# Nanobody variants against Polaromonas CutA

The target is the divalent-cation tolerance protein CutA from an unclassified Polaromonas.

Target sequence: METSNDFCLLMTSVDSEAAAQALAGGMVEAGLAACVQVVPTTSFYVWKGDSRREAEYLLLAKTRTARVPALEDFIRAHHPYEIPELLQLPVAAGSVGYLAWLREGTRAAPLPPAPVQE

Starting nanobody (VHH), numbered sequentially along the chain: EVQLVESGGGVVQPGGSLRLSCAASGFTFSSKNMFWYRQAAGIERELIASISTSGITLYVDSVKGRFTISRDNSENTMYLQMNSLRAEDTGLYYCATPLSESVGGGKVWGQGTLVTVSS

Predicted starting complex, target first:
């Protein structure tokens, strides 16, 4: 395990799989995250006095801390919520090979665009 | 009151084009990210494209390269240019923006405009 302050997860949640896939794909294609995991979840919360139980999709974006400002801007620009969940979780340590891969996947140069699909 | 009104739907042959419009009123259009959704029969509405307040766009894979979202803040209007239409693009098309101060998926919706792609 390598200790470092250079890596983090950025968490957000959306209410549809299509939105989750579009955000996740966009983050990776732009080199803003090396990997984004999408996890179906059920969220329980209170809003304006009402108990809510909603199906959501949790996105865990693995990235360098230095990329977080650009990643936050990307998420805010495309998130379907007015007040989206945006939480940064620092990575205390990781395996050397994985952190090296994560660093390489989040360099400033953009990834090539994905092929057009029909 | 906050209103979104879609227009421009119709019947078109495969390979054809349509341009949808979303006229907005009752809120500061330029301050809101805007979204297109579509709903095929028997399926929940799904996001297809978004455009930020500064014009940055995002598309789902099924429409990338064929659809173009745009906005004209001076006209309080968002557009969806749909090219190379396919039968699977048939459905009701809705524009949406998030409800003010919502922490969840609540949205203001238009009534929808129907797009039918058939020969």
């Amino acid at each position: 395990m390598e200790t470092s302050n250079d890596f983090c997860l950025l968490m957000t949640s959306v209410d549809s799989e299509a939105a989750a896939q579009a955000l996740a794909g966009g983050m990776v294609e732009a080199g803003l995250a090396a990997c984004v995991q999408v996890v179906p979840t059920t969220s329980f919360y209170v809003w304006k006095g009402d108990s809510r139980r909603e199906a959501e999709y949790l996105l865990l974006a693995k990235t360098r801390t230095a990329r977080v400002p650009a990643l936050e801007d990307f998420i805010r620009a495309h998130h379907p919520y007015e007040i989206p969940e945006l939480l940064q979780l620092p990575v205390a340590a990781g395996s050397v090979g994985y952190l090296a891969w994560l660093r390489e996947g989040t360099r400033a140069a953009p990834l090539p665009p994905a092929p057009v699909q029909e | 009151e906050v209103q979104l009104v879609e227009s421009g739907g119709g019947v078109v042959q495969p390979g054809g084009s349509l341009r949808l419009s979303c006229a907005a009123s009752g809120f500061t259009f330029s301050s809101k990210n805007m979204f297109w959704y579509r709903q095929a029969a028997g399926i929940e509405r799904e996001l297809i494209a978004s455009i930020s307040t500064s014009g940055i766009t995002l598309y789902v894979d099924s429409v990338k390269g064929r659809f173009t979202i745009s906005r004209d803040n001076s006209e309080n209007t968002m557009y969806l240019q749909m090219n190379s239409l396919r039968a699977e693009d048939t459905g009701l098309y809705y524009c949406a923006t998030p409800l003010s101060e919502s922490v969840g998926g609540g949205k203001v919706w238009g009534q929808g405009t129907l797009v039918t792609v058939s020969s």

All structures and binding outcomes described here are computed predictions, not measurements.

1. The first round applies I56A/K107R to the starting design. Binder Ile56, in CDR2, rests against target His78, and Lys107, in CDR3, forms a salt bridge with target Asp15. The pair is predicted to help binding. Ala56 only grazes His78, Arg107 keeps the bridge, and binder Leu58 gains contact with target Phe74, while CDR3 loses packing and a backbone hydrogen bond at target Ile83. The smaller residue may let CDR2 settle differently, but neither mutation is isolated. This variant becomes the reference, the running best on which mutations are made and judged.

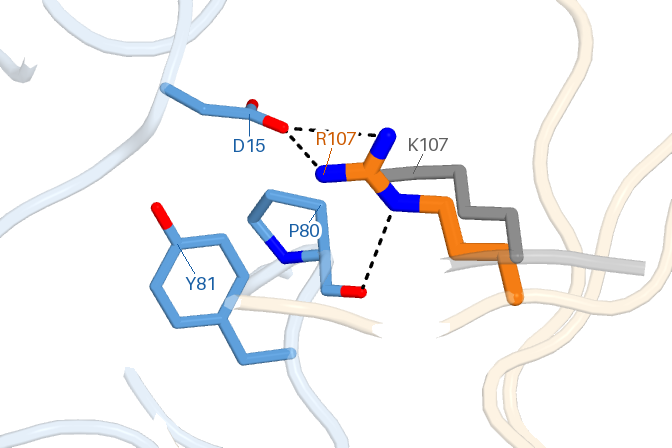
K107R beside target Asp15, Pro80 and Tyr81, with the old side chain gray, the new one orange and target residues blue. Dashes in these pictures mark polar contacts in a single prediction; only those that persist from model to model count as bonds in the text.

2. L58N/S100N/E101H alters CDR2 and CDR3. Binder Leu58 lies against Ala22, Leu23, Phe74 and His78 on the target's helices, Ser100 has a backbone hydrogen bond with target Glu82, and Glu101 touches target Trp47. The predicted effect on binding is strongly negative, and the reference stays. No reliable bound arrangement emerges. Polar asparagine plausibly suits the largely hydrophobic helical patch poorly, though the CDR3 mutations may contribute.

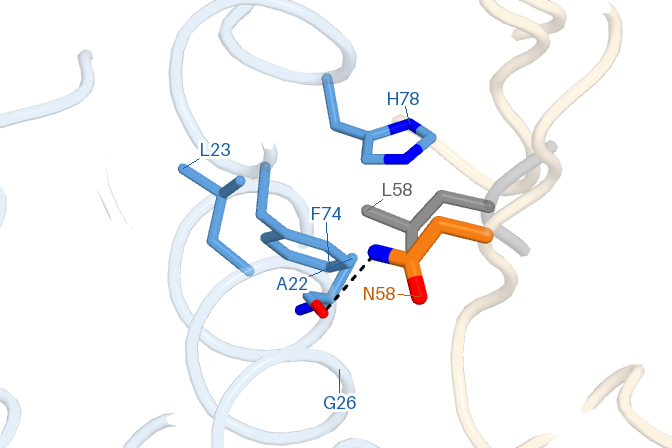
L58N among target Ala22, Leu23, Phe74 and His78.

3. S102I/G104L/R107L makes CDR3 more hydrophobic. Ser102 touches target Trp47, Gly104 skims target Asp15, Tyr45, Glu54 and Tyr81, and Arg107 pairs with Asp15. The modelled complex seems more loosely bound, so the mutations are dropped. Leu104 packs against both tyrosines, but Ile102 finds no lasting partner and Leu107 only brushes target Pro80. The added packing probably fails to repay the lost salt bridge and Trp47 contact.

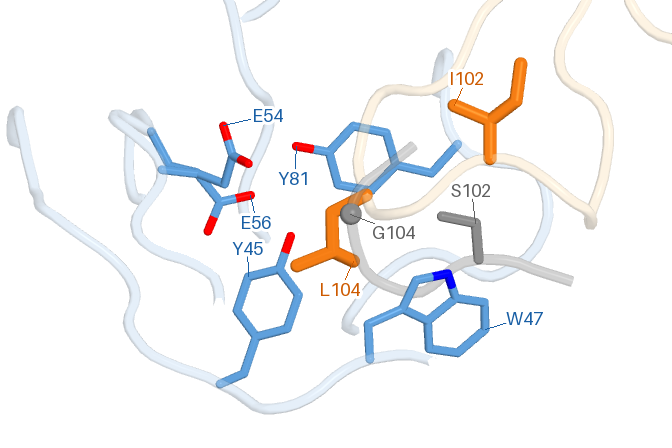
G104L and S102I near target Tyr45, Trp47 and Tyr81.

4. L99G/V103R/G104K adds two positive charges to CDR3. Leu99 has a backbone hydrogen bond with target Glu82, Val103 lightly touches target Tyr81 and Ile83, and Gly104 makes only glancing contacts. Per the model, the set probably boosts affinity, and it becomes the reference. Arg103 lies against target Tyr45 and forms a salt bridge with target Glu56, Lys104 meets target Asp15, and Gly99 bonds backbone to backbone with target Pro80 and Glu82. Binder Pro98 loses contact with Tyr81. Charge complementarity with this acidic surface and a more flexible backbone could both contribute.

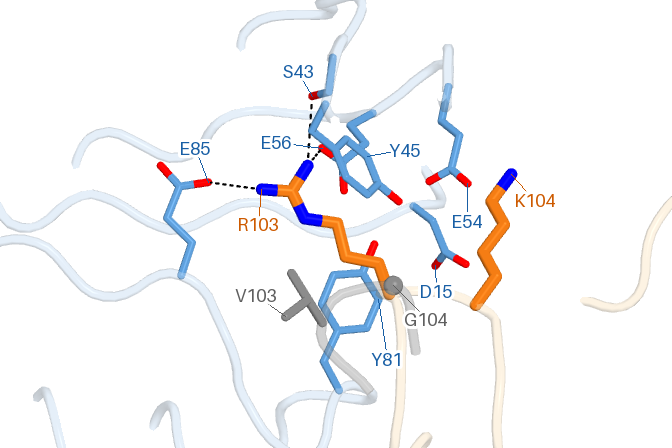
V103R and G104K near target Asp15, Tyr45 and Glu56, with the old binder laid onto the new pose.

5. S50L/R107Y replaces two hydrogen-bonding residues. Ser50, in CDR2, bonds to target His78, and Arg107 now bonds to the backbone of target Pro80. The pair is predicted to hurt binding badly and is not kept. The binder cannot be placed with confidence. A leucine side chain cannot supply serine's hydrogen bond and may crowd His78, while tyrosine removes a positive charge near target Asp15. Either could explain the loss.

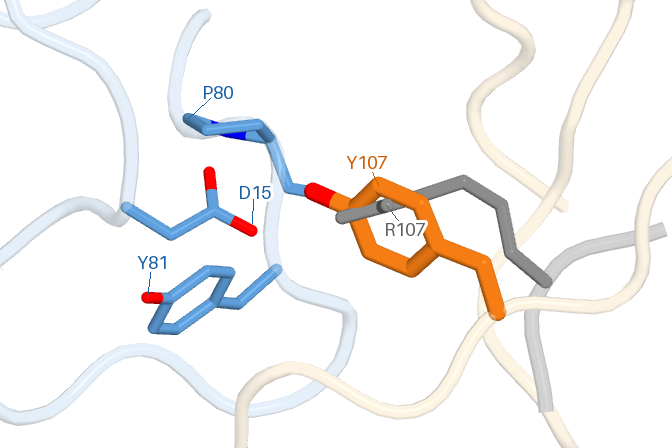
R107Y beside target Asp15, Pro80 and Tyr81.

6. S52Y/L58N changes the CDR2 face that meets the target's helices. Ser52 sits against target Ala77, and Leu58 covers target Ala22, Leu23, Phe74 and His78. The computed effect on binding is strongly negative, leaving the reference unchanged. As in round 2, a variant carrying Asn58 has no dependable pose. That adds to the suspicion that this position needs a hydrophobic residue, although tyrosine may also be too bulky at 52.

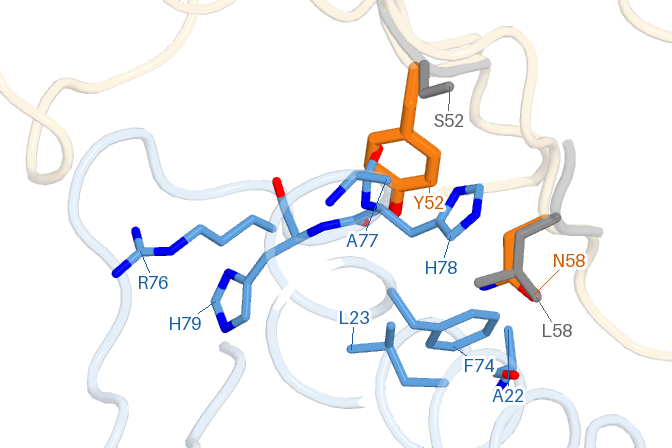
L58N and S52Y near target Leu23, Phe74, Ala77 and His78, with the variant laid onto the earlier design's pose.

7. S50A/S52T/R107K makes three conservative swaps at residues that contact target His78, Ala77 and the Pro80 backbone, respectively. With them, the modelled complex seems far more loosely bound, and the reference stands. The binder's position is uncertain. Since Lys107 is compatible with a defined interface in the starting design, suspicion leans toward CDR2, where Ala50 lacks the hydroxyl for bonding to His78 and Thr52 adds a methyl group beside Ala77.

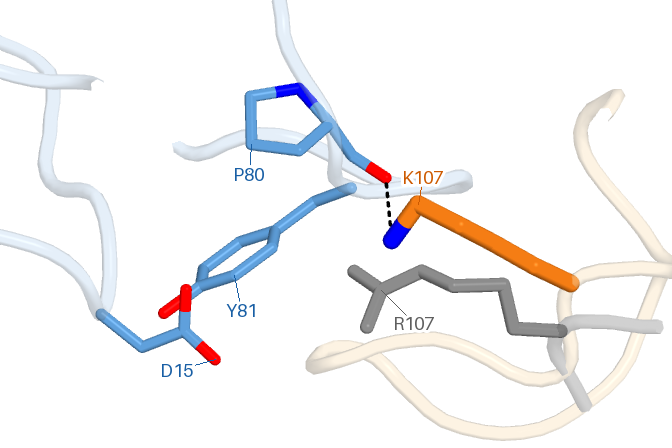
R107K beside target Asp15, Pro80 and Tyr81.

8. L58V/G99T introduces two beta-branched residues. Leu58 fills the target's helical patch, and Gly99 makes backbone hydrogen bonds with target Pro80 and Glu82. Per the model, the pair probably lowers affinity sharply, and it is discarded. There is no trustworthy structure to inspect. Valine is hydrophobic but may be too short to span the patch, and threonine may restrict the backbone shape that glycine allows.

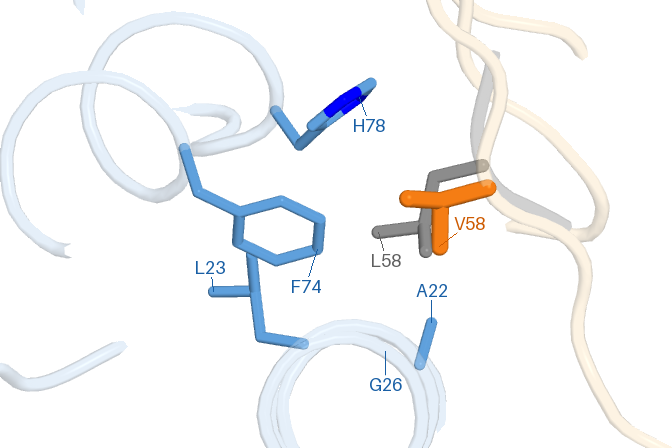
L58V among target Ala22, Leu23, Phe74 and His78.

9. R103V alone restores a starting residue in CDR3, removing the arginine that touches target Tyr45 and pairs with target Glu56. It is predicted to help binding and is carried forward. Val103 packs against target Trp47 and Ile83, while binder Lys104 takes over both Tyr45 and the Glu56 salt bridge. Binder Pro98 regains target Tyr81, although Gly99 loses its backbone bonds and Glu101 its Trp47 contact. One cation appears sufficient for Glu56, leaving position 103 free to meet a hydrophobic surface.

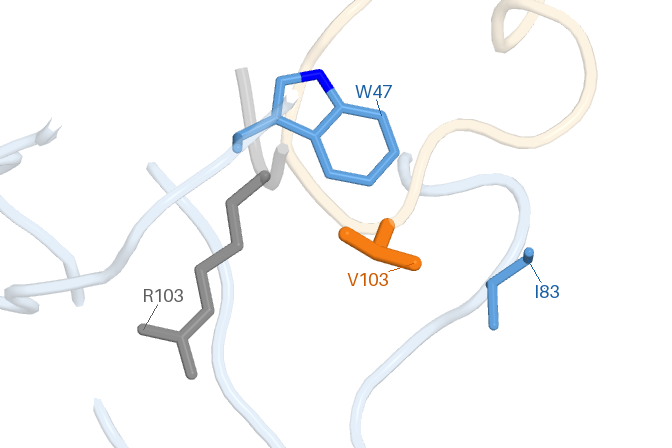
R103V near target Trp47 and Ile83, with the old binder laid onto the new pose.

10. T57V/Y59R/R107K involves two peripheral CDR2 residues and one in CDR3. Thr57 grazes target His78, Tyr59 grazes target Ala22, and Arg107 again pairs with target Asp15. The predicted effect is strongly negative, so the reference stays. Val57 and Lys107 keep their predecessors' contacts, Arg59 has no stable partner, and binder Asp61 comes close to target Glu29. Repulsion between those acids may matter, but the contacts do not readily explain so large a drop.

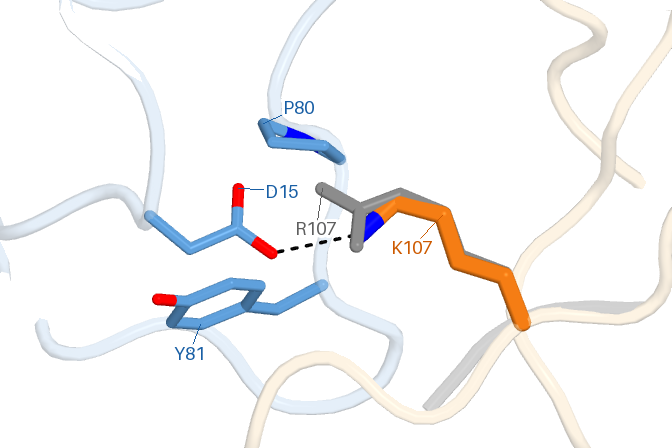
R107K near target Asp15, Pro80 and Tyr81.

11. S52T/R107I replaces the serine against target Ala77 and the arginine paired with target Asp15. The modelled complex seems much more loosely bound, and neither mutation is kept. No convincing pose is found. Isoleucine cannot form the salt bridge, and Thr52 recurs from round 7, suggesting little spare room beside Ala77. The two effects cannot be separated.

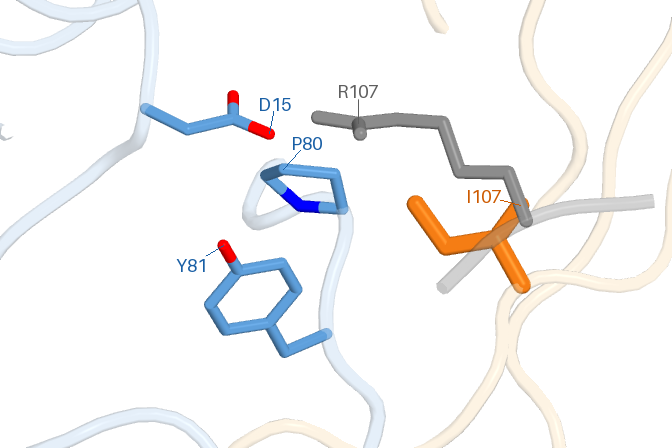
R107I beside target Asp15, Pro80 and Tyr81.

12. G99L/S100R/G105N enlarges three CDR3 residues. Gly99 now only brushes target Glu82, Ser100 has no consistent contact, and Gly105 skims target Asp15 and Tyr81. Per the model, the set probably raises affinity, and it becomes the reference. Leu99 remains peripheral. Arg100 lies against target Trp47, Glu82 and Ile83, with a backbone hydrogen bond to Glu82, while Asn105 bonds to Asp15 and packs against Tyr81. Binder Glu101 and Ser102 gain backbone hydrogen bonds to target Lys48 and Trp47, respectively, and binder Lys104 reaches Trp47. Positions 102 and 103 release Ile83. Broader CDR3 engagement is the likely benefit, with no single mutation shown to be responsible.

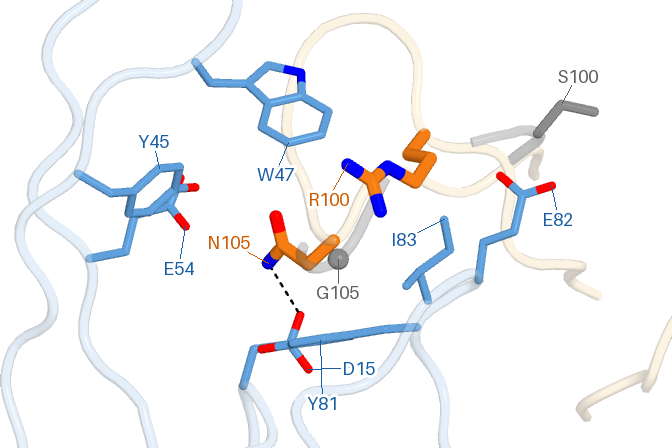
G105N and S100R near target Asp15, Trp47, Tyr81, Glu82 and Ile83.

13. F35T/L58Q/R100F spans all three CDRs. Phe35, in CDR1, covers target His78, His79 and Pro80, Leu58 occupies the helical patch, and Arg100 lies along target Trp47, Glu82 and Ile83. The combination is predicted to hurt binding severely and is dropped. Its bound geometry is unresolved. Making two central hydrophobic residues polar is a plausible cause, and losing the arginine may add to it.

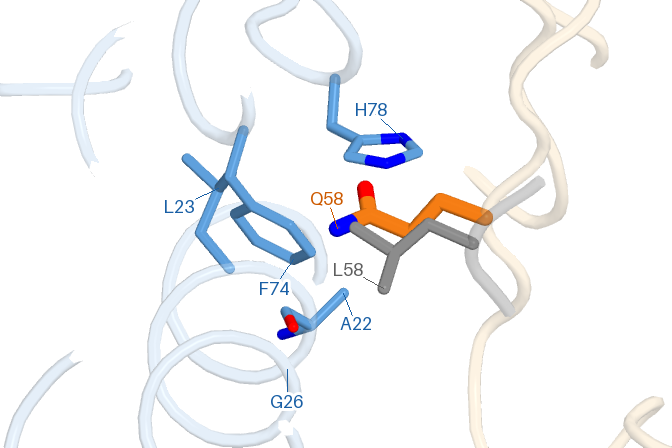
L58Q among target Ala22, Leu23, Phe74 and His78.

14. F35V/P98F/N105Y redistributes bulk around one target loop. Phe35 touches target His78 through Pro80, Pro98 touches target Pro80 through Glu82, and Asn105 meets target Asp15 and Tyr81. The computed effect is strongly negative, and the reference holds. With no reliable placement, the cause is uncertain. Valine may leave a gap, while the two new aromatic rings may crowd the loop or reshape CDR3.

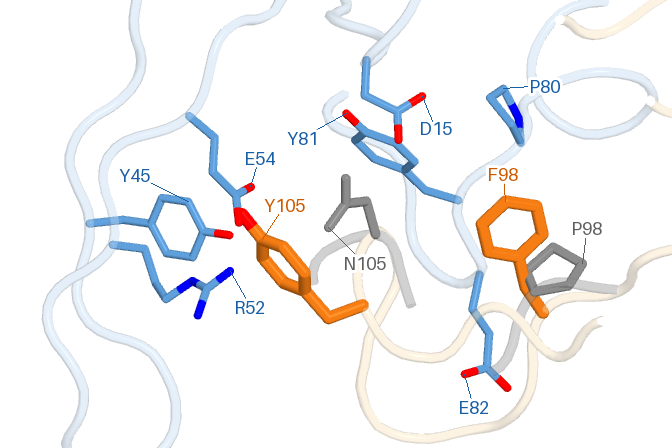
N105Y and P98F near target Asp15, Pro80, Tyr81 and Glu82, with the variant laid onto the earlier design's pose.

15. R100E reverses the charge of the residue lying against target Trp47, Glu82 and Ile83. With this single mutation, the modelled complex seems far more loosely bound, so Arg100 stays. Glu100 makes only faint contact with target Trp47, Lys48 and Glu82. Binder Leu58 also loses target Phe74, Pro98 loses target Pro80, and Glu101 loses its bond to Lys48. Repulsion from Glu82 probably displaces CDR3 and disturbs the wider interface.

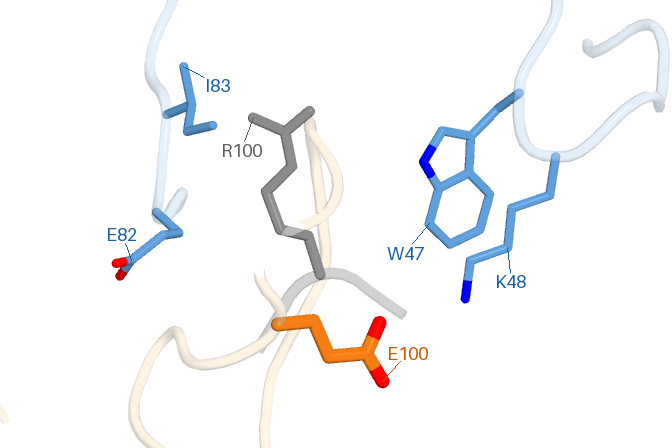
R100E near target Trp47, Lys48, Glu82 and Ile83.

16. F35Y/N105G adds a hydroxyl to the ring covering target His78, His79 and Pro80, and removes the side chain meeting target Asp15 and Tyr81. Per the model, the pair probably lowers affinity, and it is not retained. Tyr35 keeps the packing and adds a hydrogen bond to the His79 backbone. Gly105 scarcely reaches its partners, however, and binder Ser102 loses its bond to target Trp47. The missing asparagine looks the likelier cost.

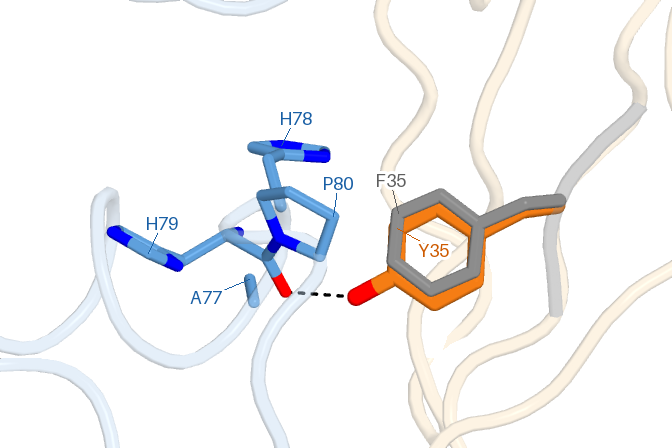
F35Y beside target Ala77, His78, His79 and Pro80.

17. F35Y/R100S/E101D combines the same ring change with two CDR3 mutations. Arg100 contacts target Trp47, Glu82 and Ile83, and Glu101 has a backbone hydrogen bond with target Lys48. The set is predicted neither to help nor to hurt binding appreciably, so the reference stays. Tyr35 again bonds to target His79. Ser100 touches Trp47 and has backbone bonds with Lys48 and Glu82, and Asp101 preserves its predecessor's bond. Binder Lys104 gains target Tyr81, while Ser102 loses its Trp47 bond. Gains and losses may balance, which also points toward Gly105 as the liability in round 16.

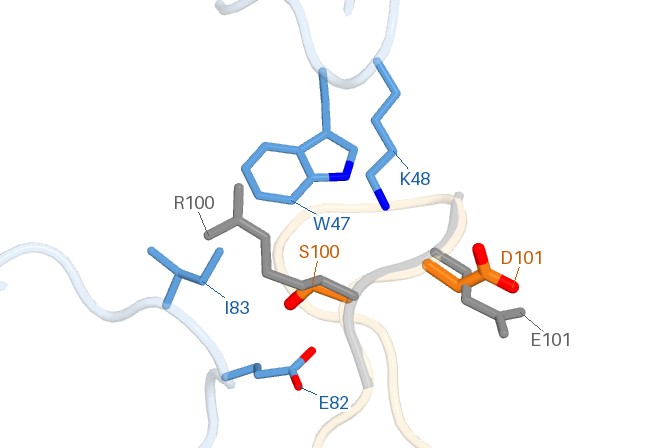
R100S and E101D near target Trp47, Lys48, Glu82 and Ile83.

18. R100N/E101H/K104N replaces three charged CDR3 residues. Arg100 lies along target Trp47, Glu82 and Ile83, Glu101 bonds to target Lys48, and Lys104 touches target Tyr45 and Trp47 while pairing with target Glu56. The predicted effect is strongly negative, and the variant is set aside. Asn100 and His101 make only marginal contacts, and binder Ser102 trades its Trp47 bond for packing. Asn104 bonds to Tyr45 and touches target Tyr81, but this probably cannot offset losing the salt bridge and the packing at 100.

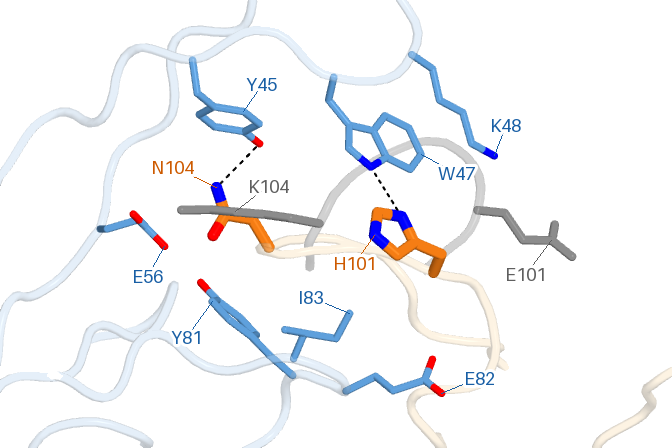
K104N and E101H near target Tyr45, Trp47, Lys48 and Glu56.

19. R100S/K104R/N105G changes the residues centred on target Glu82, Glu56 and Asp15, respectively. The modelled complex seems more loosely bound, and the reference is unchanged. Arg104 keeps the salt bridge and contact with target Tyr45, Ser100 retains only the backbone bond to Glu82, and Gly105 hardly engages. Binder Glu101 and Ser102 lose their backbone bonds to the target. Because Ser100 is tolerated in round 17, removing Asn105 is again a likely contributor.

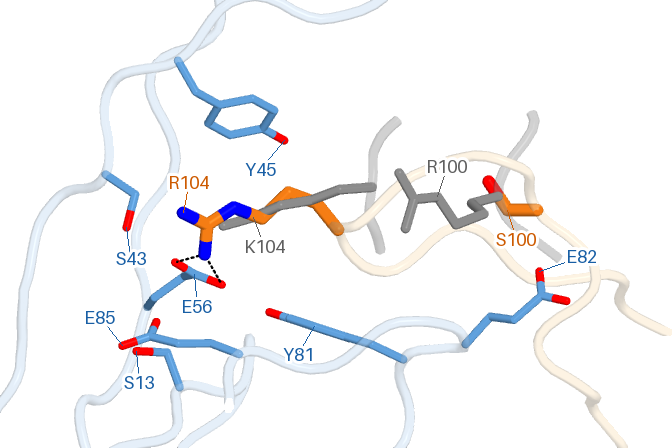
K104R and R100S near target Tyr45, Glu56, Tyr81 and Glu82.

The best design overall is the round 12 variant, which is predicted to bind far better than the start and has a confidently modelled interface. Its net mutations are I56A/S100R/G104K/G105N/K107R, since positions 99 and 103 return to their starting residues.

Final sequence: EVQLVESGGGVVQPGGSLRLSCAASGFTFSSKNMFWYRQAAGIERELIASISTSGATLYVDSVKGRFTISRDNSENTMYLQMNSLRAEDTGLYYCATPLRESVKNGRVWGQGTLVTVSS

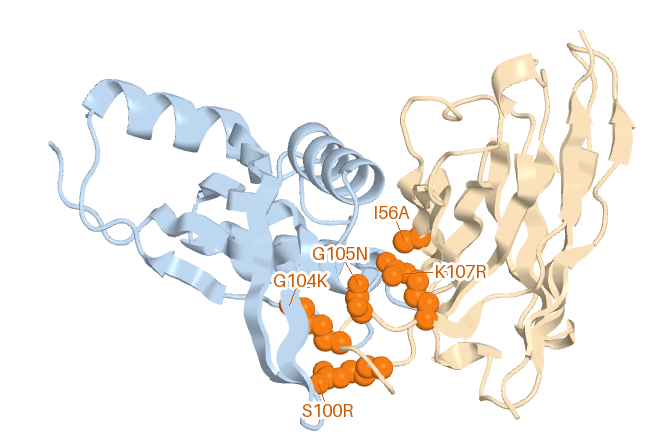
The whole final complex, with the target pale blue, the binder pale orange and side chains that differ from the start as orange spheres.

Against CutA's helices and the adjoining loop, the predictions favor closely fitted packing. That means binder Leu58 on the patch around target Leu23 and Phe74, phenylalanine or perhaps tyrosine at 35 over target His78 through Pro80, and small serines at 50 and 52. Binder Pro98 follows target Pro80 through Glu82. Binder Lys32 and Lys64 form salt bridges with target Glu82 and Glu29, and binder Asn33 bonds to the target backbone, though these three are never varied.

Against the acidic and aromatic surface facing CDR3, the predictions favor cations and hydrogen-bonding residues that also pack. Binder Arg100 suits target Trp47 and Glu82, with serine tolerated in one combination. A positive residue at 104 serves target Glu56, and binder Asn105 and Arg107 share target Asp15.

The clearest thing to avoid is glutamate at binder position 100, whose predicted cost is seen in isolation. Evidence from combined mutations also argues against polar or shorter residues at 58, non-aromatic residues at 35, replacing the serines at 50 and 52, glycine at 105 and uncharged residues at 107.